Fitting a minibinder to a helical site on a HEPN domain

How does a small protein cover a surface that is oily in one place and charged in the next? Nonpolar side chains favor burial, while charged and polar ones need partners to replace the water they lose. Our target, an Apea-like HEPN domain-containing protein from Gammaproteobacteria, poses this problem at a mostly helical site where leucine and methionine sit among arginine, aspartate and glutamine.

The target sequence is: MVSKSKKTLPYFKVNGNTISVQLDTSTLFNNSQELTASPIDIYINRNKYFLMKLGLIERSGIITNHDSNDIDIYNLFLLGLVSNVESYFRRVIREIILVDQTSYHKCLEQSLTYAAAIHHTNELLPEALLEHCSFISFENIKSTVNTFTGLSFGGQSIEQTEVRKSIFLFEQLCQLRHCIVHRAGLLGSKNAIKLGLDTHKSFFEKPICLDLNFLQEASTICLNCVKSFNTFAFNTLIDRYIENNKRNIIWNYTIDKKWFSKYYRLFTSEEINRDLVSQGENVYNAKKIYDLLRAYHR

The starting binder, a 74-residue miniprotein with three helices, is: MDPEFRRILRRADRTFRRIVRELKRNGTLSPEVKREFYRAFEEFLEYLDRNPGVISEDQPWLFWQFYQFNVIVR

Predicted complex (target, then binder):
């Protein structure tokens, strides 16, 4: 091989010169307060505004799934749906750590960065513990939930079966998310294996193509994942509290609501209650839920 | 609240209750109930076309309801 020239000429800029830009990210944050709603209500509130925008944009004809230039816009909506579920899990686990003594003690063994230890306020410190956690697979969700709360859903109960079933469907959406984020929306072989190789092997390196009907179904899959876990966590944390404190529980609402209200407020949903009223279903307040709980455990 | 939107909410609520009732009773939806659902949904969408400056939480909530039910109805 002939010695390579040491000439650094030419440095061709085939796309022209860059434009000088200055970025100050310190101007991109605000001090608005966090919502004071349950984790599931924060989830539902974000989703309903998000889905209204999707519906209005598509109705206007500005985007259509018949235009290959719009495929990426539909993909962004799927990313938003999945991201909102991840945010729910972060928030619900944080709130469980703040409310549930057993979960608090499990977190005492966890590590923080030095910056987090110095600069987070005490009530936000659980956020620092969760910063590096992932919620984009069945195993991520199972492992993280168990690490920080001691909850597990591998048993045979109807509730635990519903949790696993709904997280499994959510994990299917996470395979599509992976393709969008890491593969420019093209199907990879690892994702095809997780989705079902026999039915997907003809689509290697083919683009995802979503529509509004699928995104509505994806929203339902996401909501089912959140609802099933929310119900499971409420019931399981309550049962665990009762088992750990059964000598000290006297089953009087006025006294017991000191601990019961903490769990109830964490998991109750004003948004779901509104849905139930609209559907003609019963809505139970804290006292009624407590009375049912007492009847079950006494 | 705008009287027209109040009528749209009431019509939607009646439709949702009827869907829930028929699913509990029969396990399926009649073509008449499906047509009623889509008429209510279209009335709401036409209202939003005429009233693009939406500030009420009731509008995102109603979108949310129609979208959830649409998975079942279609």
């Amino acid at each position: 091989m002939v010695s390579k020239s040491k000439k650094t000429l030419p440095y061709f800029k085939v796309n022209g010169n860059t434009i000088s830009v200055q970025l100050d990210t310190s101007t991109l944050f605000n001090n608005s307060q966090e919502l004071t709603a349950s984790p599931i209500d924060i989830y539902i509130n974000r989703n309903k505004y998000f889905l209204m925008k999707l519906g209005l944009i598509e109705r206007s004809g500005i985007i259509t799934n018949h235009d290959s230039n719009d495929i990426d816009i539909y993909n962004l909506f799927l990313l938003g749906l999945v991201s909102n579920v991840e945010s729910y899990f972060r928030r619900v686990i944080r709130e469980i750590i703040l409310v549930d003594q057993t979960s608090y003690h499990k977190c005492l063994e966890q590590s923080l960065t030095y910056a987090a230890a110095i600069h987070h306020t005490n009530e936000l410190l659980p956020e620092a513990l969760l910063e590096h956690c992932s919620f984009i697979s069945f195993e991520n969700i199972k492992s993280t939930v168990n690490t920080f709360t001691g909850l597990s859903f591998g048993g045979q109960s109807i509730e635990q079966t519903e949790v696993r079933k709904s997280i499994f469907l959510f994990e299917q959406l996470c395979q599509l998310r992976h393709c969008i984020v890491h593969r420019a929306g093209l199907l990879g072989s690892k994702n095809a294996i997780k989705l079902g190789l026999d039915t997907h092997k003809s689509f290697f390196e083919k683009p995802i193509c979503l529509d509004l009907n699928f995104l509505q179904e994806a929203s339902t899959i996401c909501l089912n994942c959140v609802k099933s876990f929310n119900t499971f966590a409420f019931n399981t944390l309550i049962d665990r509290y009762i088992e750990n404190n059964k000598r000290n529980i006297i089953w009087n609402y006025t006294i017991d609501k000191k601990w019961f209200s903490k769990y109830y407020r964490l998991f109750t949903s004003e948004e779901i209650n509104r849905d139930l009223v609209s559907q003609g279903e019963n809505v139970y307040n804290a006292k009624k839920i407590y009375d049912l709980l007492r009847a079950y455990h006494r | 609240m705008d009287p027209e939107f109040r009528r749209i909410l009431r019509r939607a609520d009646r439709t949702f209750r009827r869907i829930v009732r028929e699913l509990k009773r029969n396990g399926t939806l009649s073509p008449e109930v499906k047509r009623e659902f889509y008429r209510a949904f279209e009335e709401f969408l036409e209202y939003l076309d005429r009233n693009p400056g939406v500030i009420s939480e009731d509008q995102p909530w109603l979108f949310w309801q129609f979208y959830q039910f649409n998975v079942i109805v279609r």

All structures and binding changes here are computational predictions, not laboratory measurements. Each mutant is built on the best design so far, the current lead, and compared with it. Substitutions are always in the binder.

What happens with W to D at position 64? This helix 3 tryptophan nestles among the target's I44, N47, K48, L51 and L223. Predicted affinity falls sharply, and the mutant cannot be placed on the target with confidence. A small, charged side chain probably leaves this largely nonpolar pocket unfilled and is costly to bury.

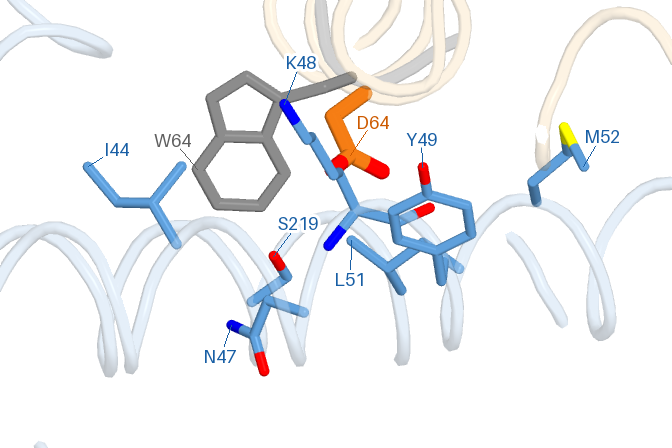
W to D at position 64, overlaid on the earlier pose, with the old side chain gray, the new one orange and target residues, including I44, K48 and L51, blue. Only one of the repeated predictions is pictured each time, with dashes for its possible hydrogen bonds; only those that persist from model to model count as bonds in the text.

How about R to E at position 39, a helix 2 residue with no stable target contact? The charge reversal is predicted to be neutral. Glutamate finds no partner either, which likely explains the indifference.

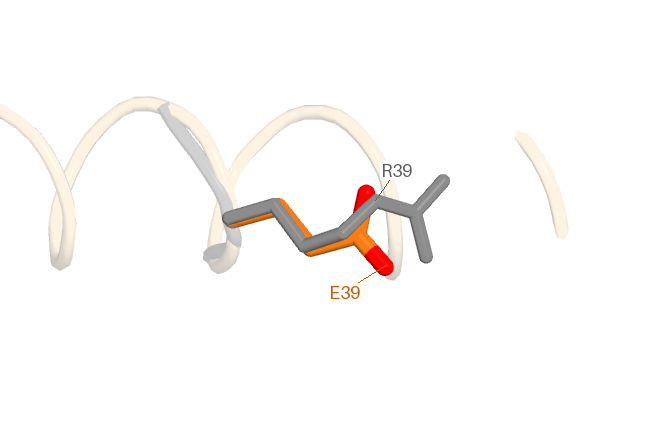
R to E at position 39, with no target residue near enough to draw.

What comes of pairing D to T at position 13 with V to D at position 54? D13, in helix 1, hydrogen bonds to the target's S278, while V54, in a loop, touches its M52. Predicted affinity rises, and this mutant becomes the current lead. T13 rests against S278, D54 has no lasting contact, and the binder's I55 takes over at M52. That handover may help, but neither substitution can be credited alone.

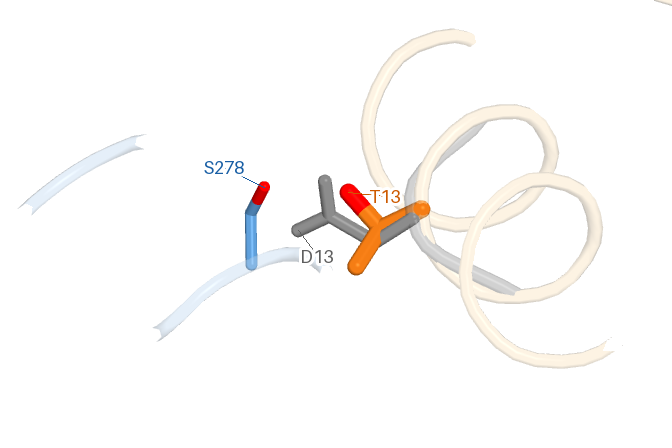
D to T at position 13, beside the target's S278.

Does P to V at position 60 matter? The proline, in helix 3, lies against the target's K48, Y49 and M52. The substitution is predicted to be beneficial and is carried forward. Valine keeps the same neighbors, and the binder's R74 loses a hydrogen bond to the target's N213, so contacts do not explain the gain. Restoring the backbone NH that proline lacks may steady the helix.

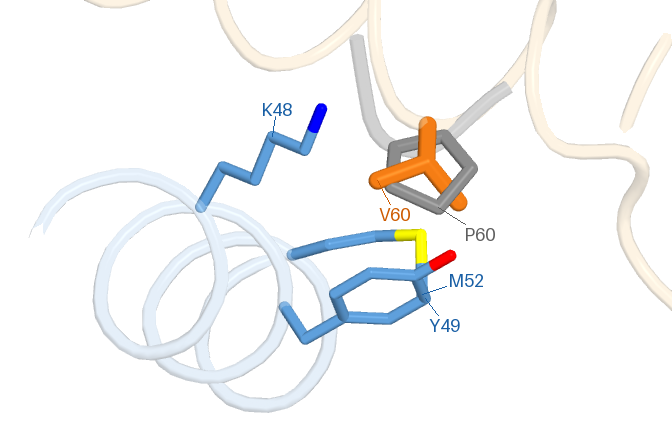
P to V at position 60, with the target's K48, Y49 and M52.

What about E to Q at position 42 together with F to L at position 69? E42, in helix 2, forms a salt bridge with the target's R59, and F69, in helix 3, touches its Q279. Predicted affinity holds steady, and the current lead stays. Q42 only grazes R59 and L69 has no consistent partner, suggesting that both original contacts are dispensable.

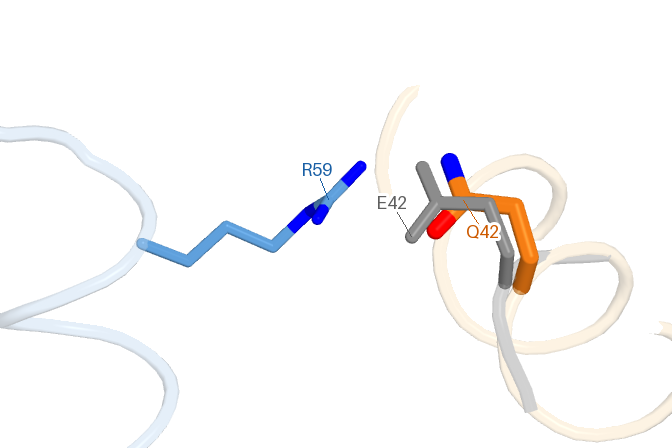
E to Q at position 42, near the target's R59.

How does W to Q at position 61 fare? This helix 3 tryptophan leans on the target's R274 and S278 and hydrogen bonds to its D275. The change is predicted to be deleterious. Glutamine still touches R274 and hydrogen bonds to the target's K48, R274 and D275, but the binder's W64 loses the target's L51, and its Q65 switches a hydrogen bond from D275 to S278. Extra polar bonds apparently cannot replace a broad ring.

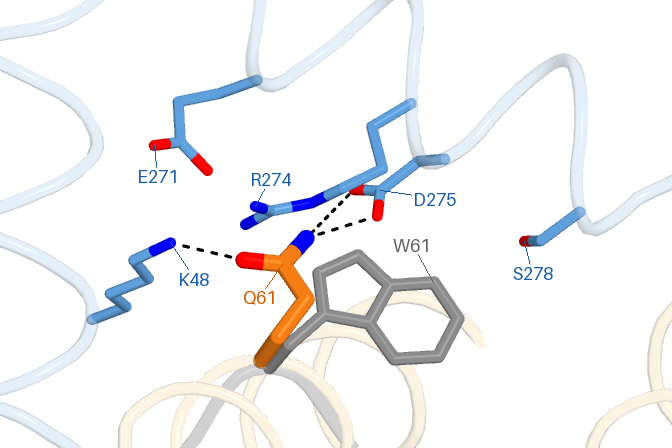
W to Q at position 61, among target residues including K48, R274 and D275.

What does D to S at position 49 do? This helix 2 aspartate also forms a salt bridge with the target's R59. Predicted affinity falls. Short, uncharged serine hardly reaches the arginine, so this charge pair seems more important than the one made by the binder's E42.

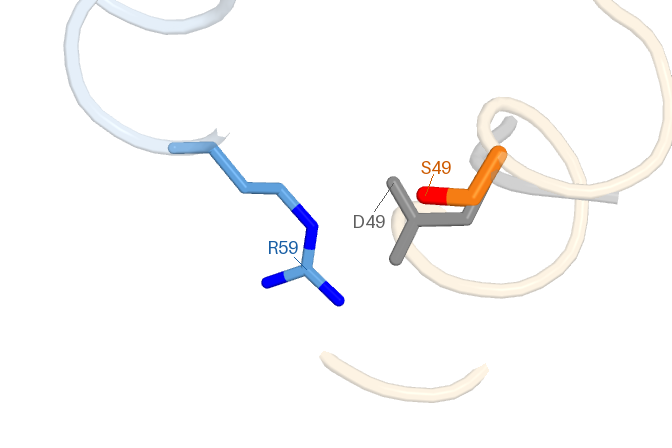
D to S at position 49, near the target's R59.

And F to P at position 63, where a helix 3 ring covers the target's M52 and L56? The mutant is predicted to bind more weakly. Proline keeps only M52, and the binder's V60 loses that methionine, although its D49 gains contact with the target's R59. Proline likely distorts the helix.

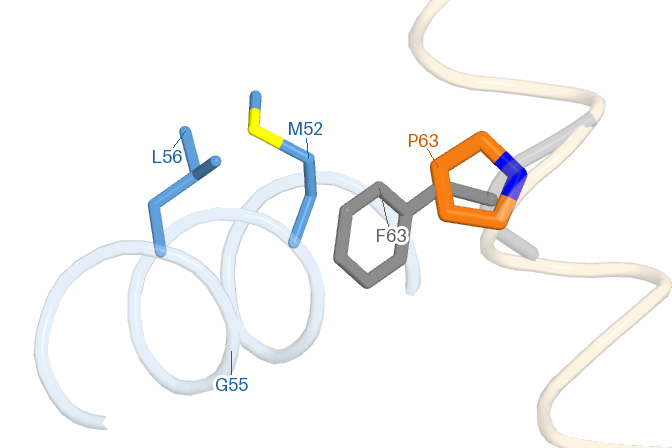
F to P at position 63, with the target's M52, G55 and L56.

What follows from Q to L at position 65? The glutamine, in helix 3, touches and hydrogen bonds to the target's D275. The predicted effect is neutral. Leucine stays against D275 without the hydrogen bond, which evidently adds little.

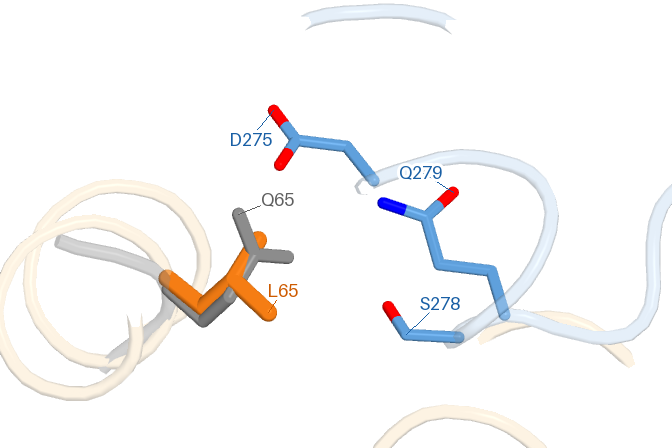
Q to L at position 65, with the target's D275, S278 and Q279.

Does Y to F at position 67 shift anything? This helix 3 tyrosine sits against the target's L51 and Q216. Predicted affinity is about the same. Phenylalanine preserves both contacts, so the hydroxyl appears optional.

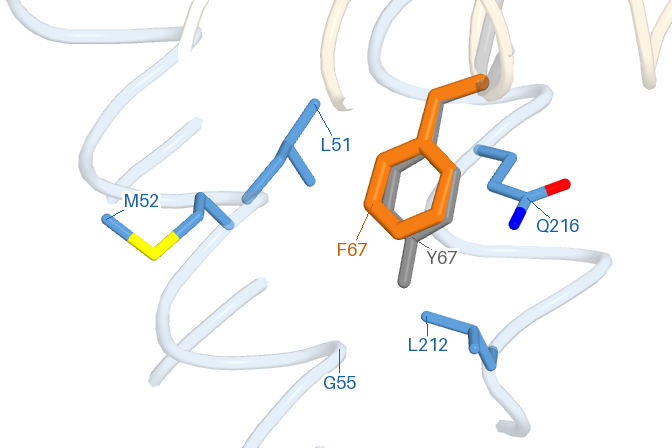
Y to F at position 67, near target residues including L51, L212 and Q216.

What about R to K at position 17? From helix 1, the arginine hydrogen bonds to the target's backbone at V277 and S278 and lies along S278 and Q279. The swap is predicted to be neutral. Lysine loses those bonds but runs alongside S278, Q279 and G280, while the binder's R74 regains its bond to the target's N213. These changes may offset one another.

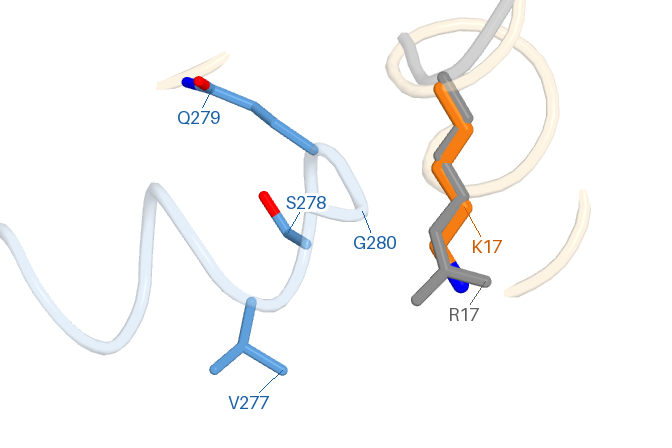
R to K at position 17, beside the target's V277 through G280.

How does W to Y at position 64 play out in the target pocket lined by I44, N47, K48, L51 and L223? There is little change in predicted affinity, and the current lead keeps tryptophan. Tyrosine loses L223 but touches I44, K48 and L51 and hydrogen bonds to N47, while the binder's Y67 picks up the target's G55. Unlike aspartate, another large aromatic seems to fill the pocket adequately.

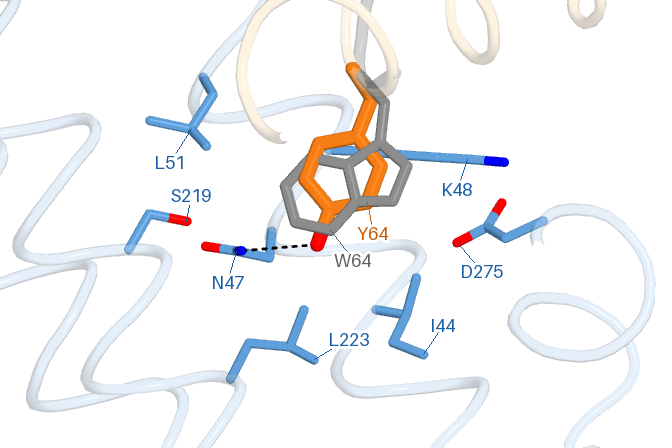
W to Y at position 64, among target residues including I44, N47, K48 and L51.

What is the effect of I to W at position 55, the loop residue now touching the target's M52? It is predicted to be deleterious. Tryptophan reaches the target's K53 and L56 as well as M52, so the contacts offer no clear explanation. Perhaps its bulk strains the loop.

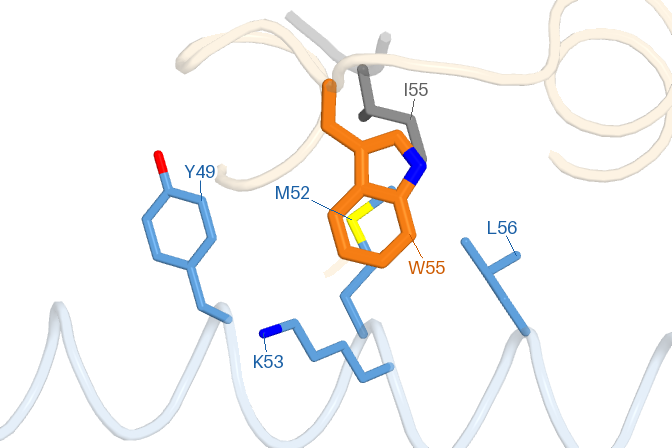
I to W at position 55, with the target's Y49, M52, K53 and L56.

Does D to E at position 58 make a difference? The aspartate, early in helix 3, forms a salt bridge with the target's R274. Predicted affinity stays level. The longer glutamate only brushes R274, suggesting that this bridge is not essential.

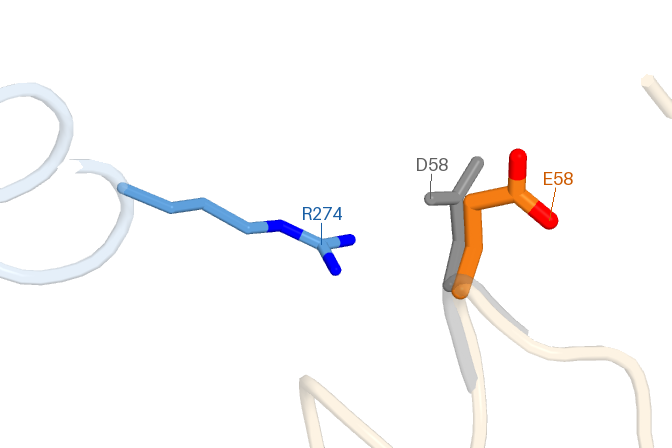
D to E at position 58, near the target's R274.

What happens with Y to K at position 67, replacing the ring that meets the target's L51 and Q216? Predicted affinity falls. Lysine retains only Q216, and the binder's F63 and V71 lose the target's L56 and E217, respectively. A flexible, charged chain is probably a poor partner for L51.

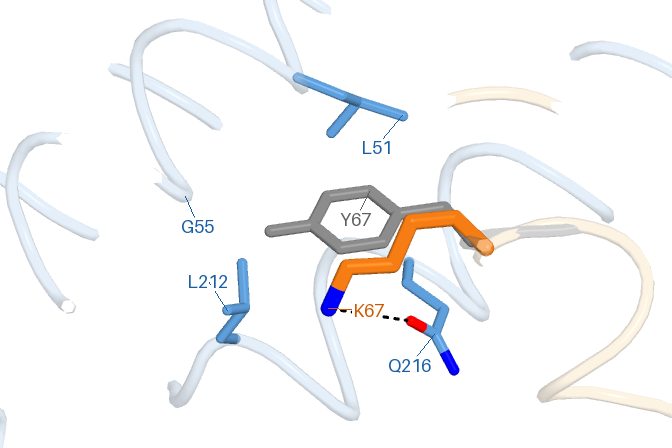
Y to K at position 67, with the target's L51, G55, L212 and Q216.

How about F to N at position 63, where phenylalanine contacts the target's M52 and L56? This substitution is predicted to be beneficial, giving a new current lead. Asparagine keeps only M52, while the binder's L48 gains contact with M52 and its D49 with the target's R59. Helix 2 may settle closer once the ring is gone. Proline also gave up L56, so its penalty more likely came from the backbone.

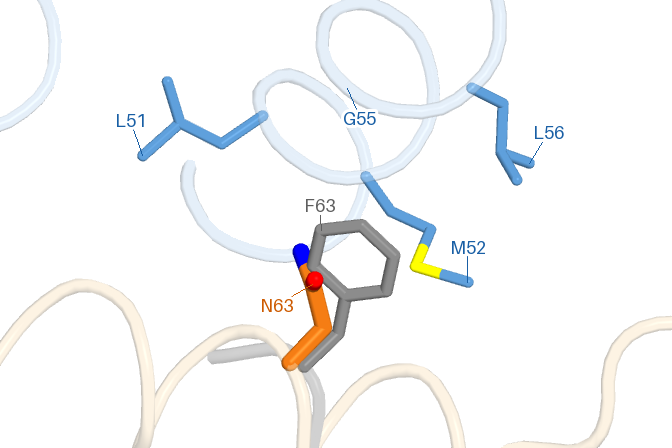
F to N at position 63, with the target's L51, M52, G55 and L56.

What does Y to H at position 67 bring? In the current lead, tyrosine touches the target's L51, L212 and Q216. Predicted affinity drops. Histidine touches and hydrogen bonds to Q216, and the binder's R74 gains a bond there too, but position 67 loses both leucines. The smaller, more polar ring seems unable to supply the nonpolar contact that tyrosine and phenylalanine offer.

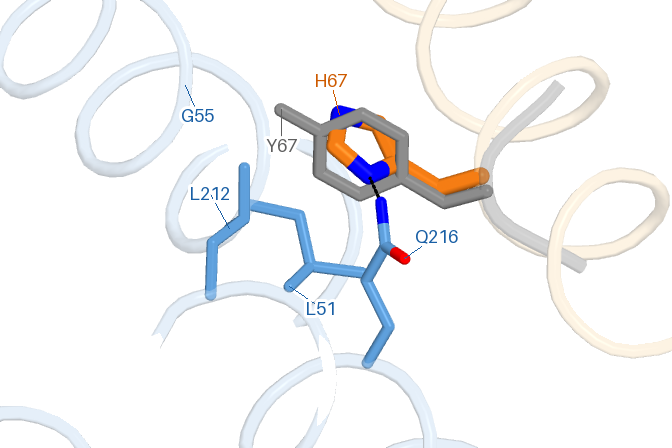
Y to H at position 67, with the target's L51, G55, L212 and Q216.

The best design overall combines D to T at position 13, V to D at position 54, P to V at position 60 and F to N at position 63. It has a confidently modelled interface and is predicted to bind far better than the start.

Its sequence is: MDPEFRRILRRATRTFRRIVRELKRNGTLSPEVKREFYRAFEEFLEYLDRNPGDISEDQVWLNWQFYQFNVIVR

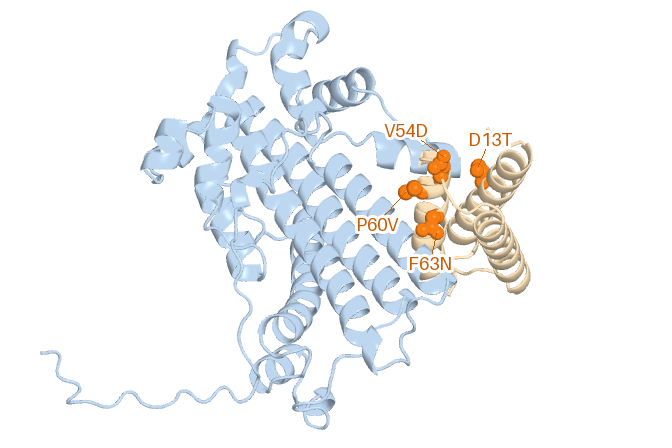
The final complex, with the target pale blue, the binder pale orange and side chains that differ from the start as orange spheres.

So what does this target want? The predictions favor an interface carried by aromatic residues on the binder's helix 3: tryptophan or tyrosine at 64 for the target pocket around I44 and L51, tyrosine or phenylalanine at 67 against its L51 and Q216, and tryptophan at 61 beside its R274 and D275. On helix 2, they favor aspartate at 49 facing the target's R59. Around the target's M52, they prefer moderate size, with isoleucine at 55, valine at 60 and asparagine at 63. Binder positions 17, 39, 42, 58, 65 and 69 tolerate the substitutions tried.

The predictions disfavor aspartate at 64, lysine or histidine at 67, glutamine at 61, loss of the acid at 49, proline at 60 or 63, and tryptophan at 55. At the key aromatic positions, they favor keeping a broad nonpolar ring over trading it for extra hydrogen bonds.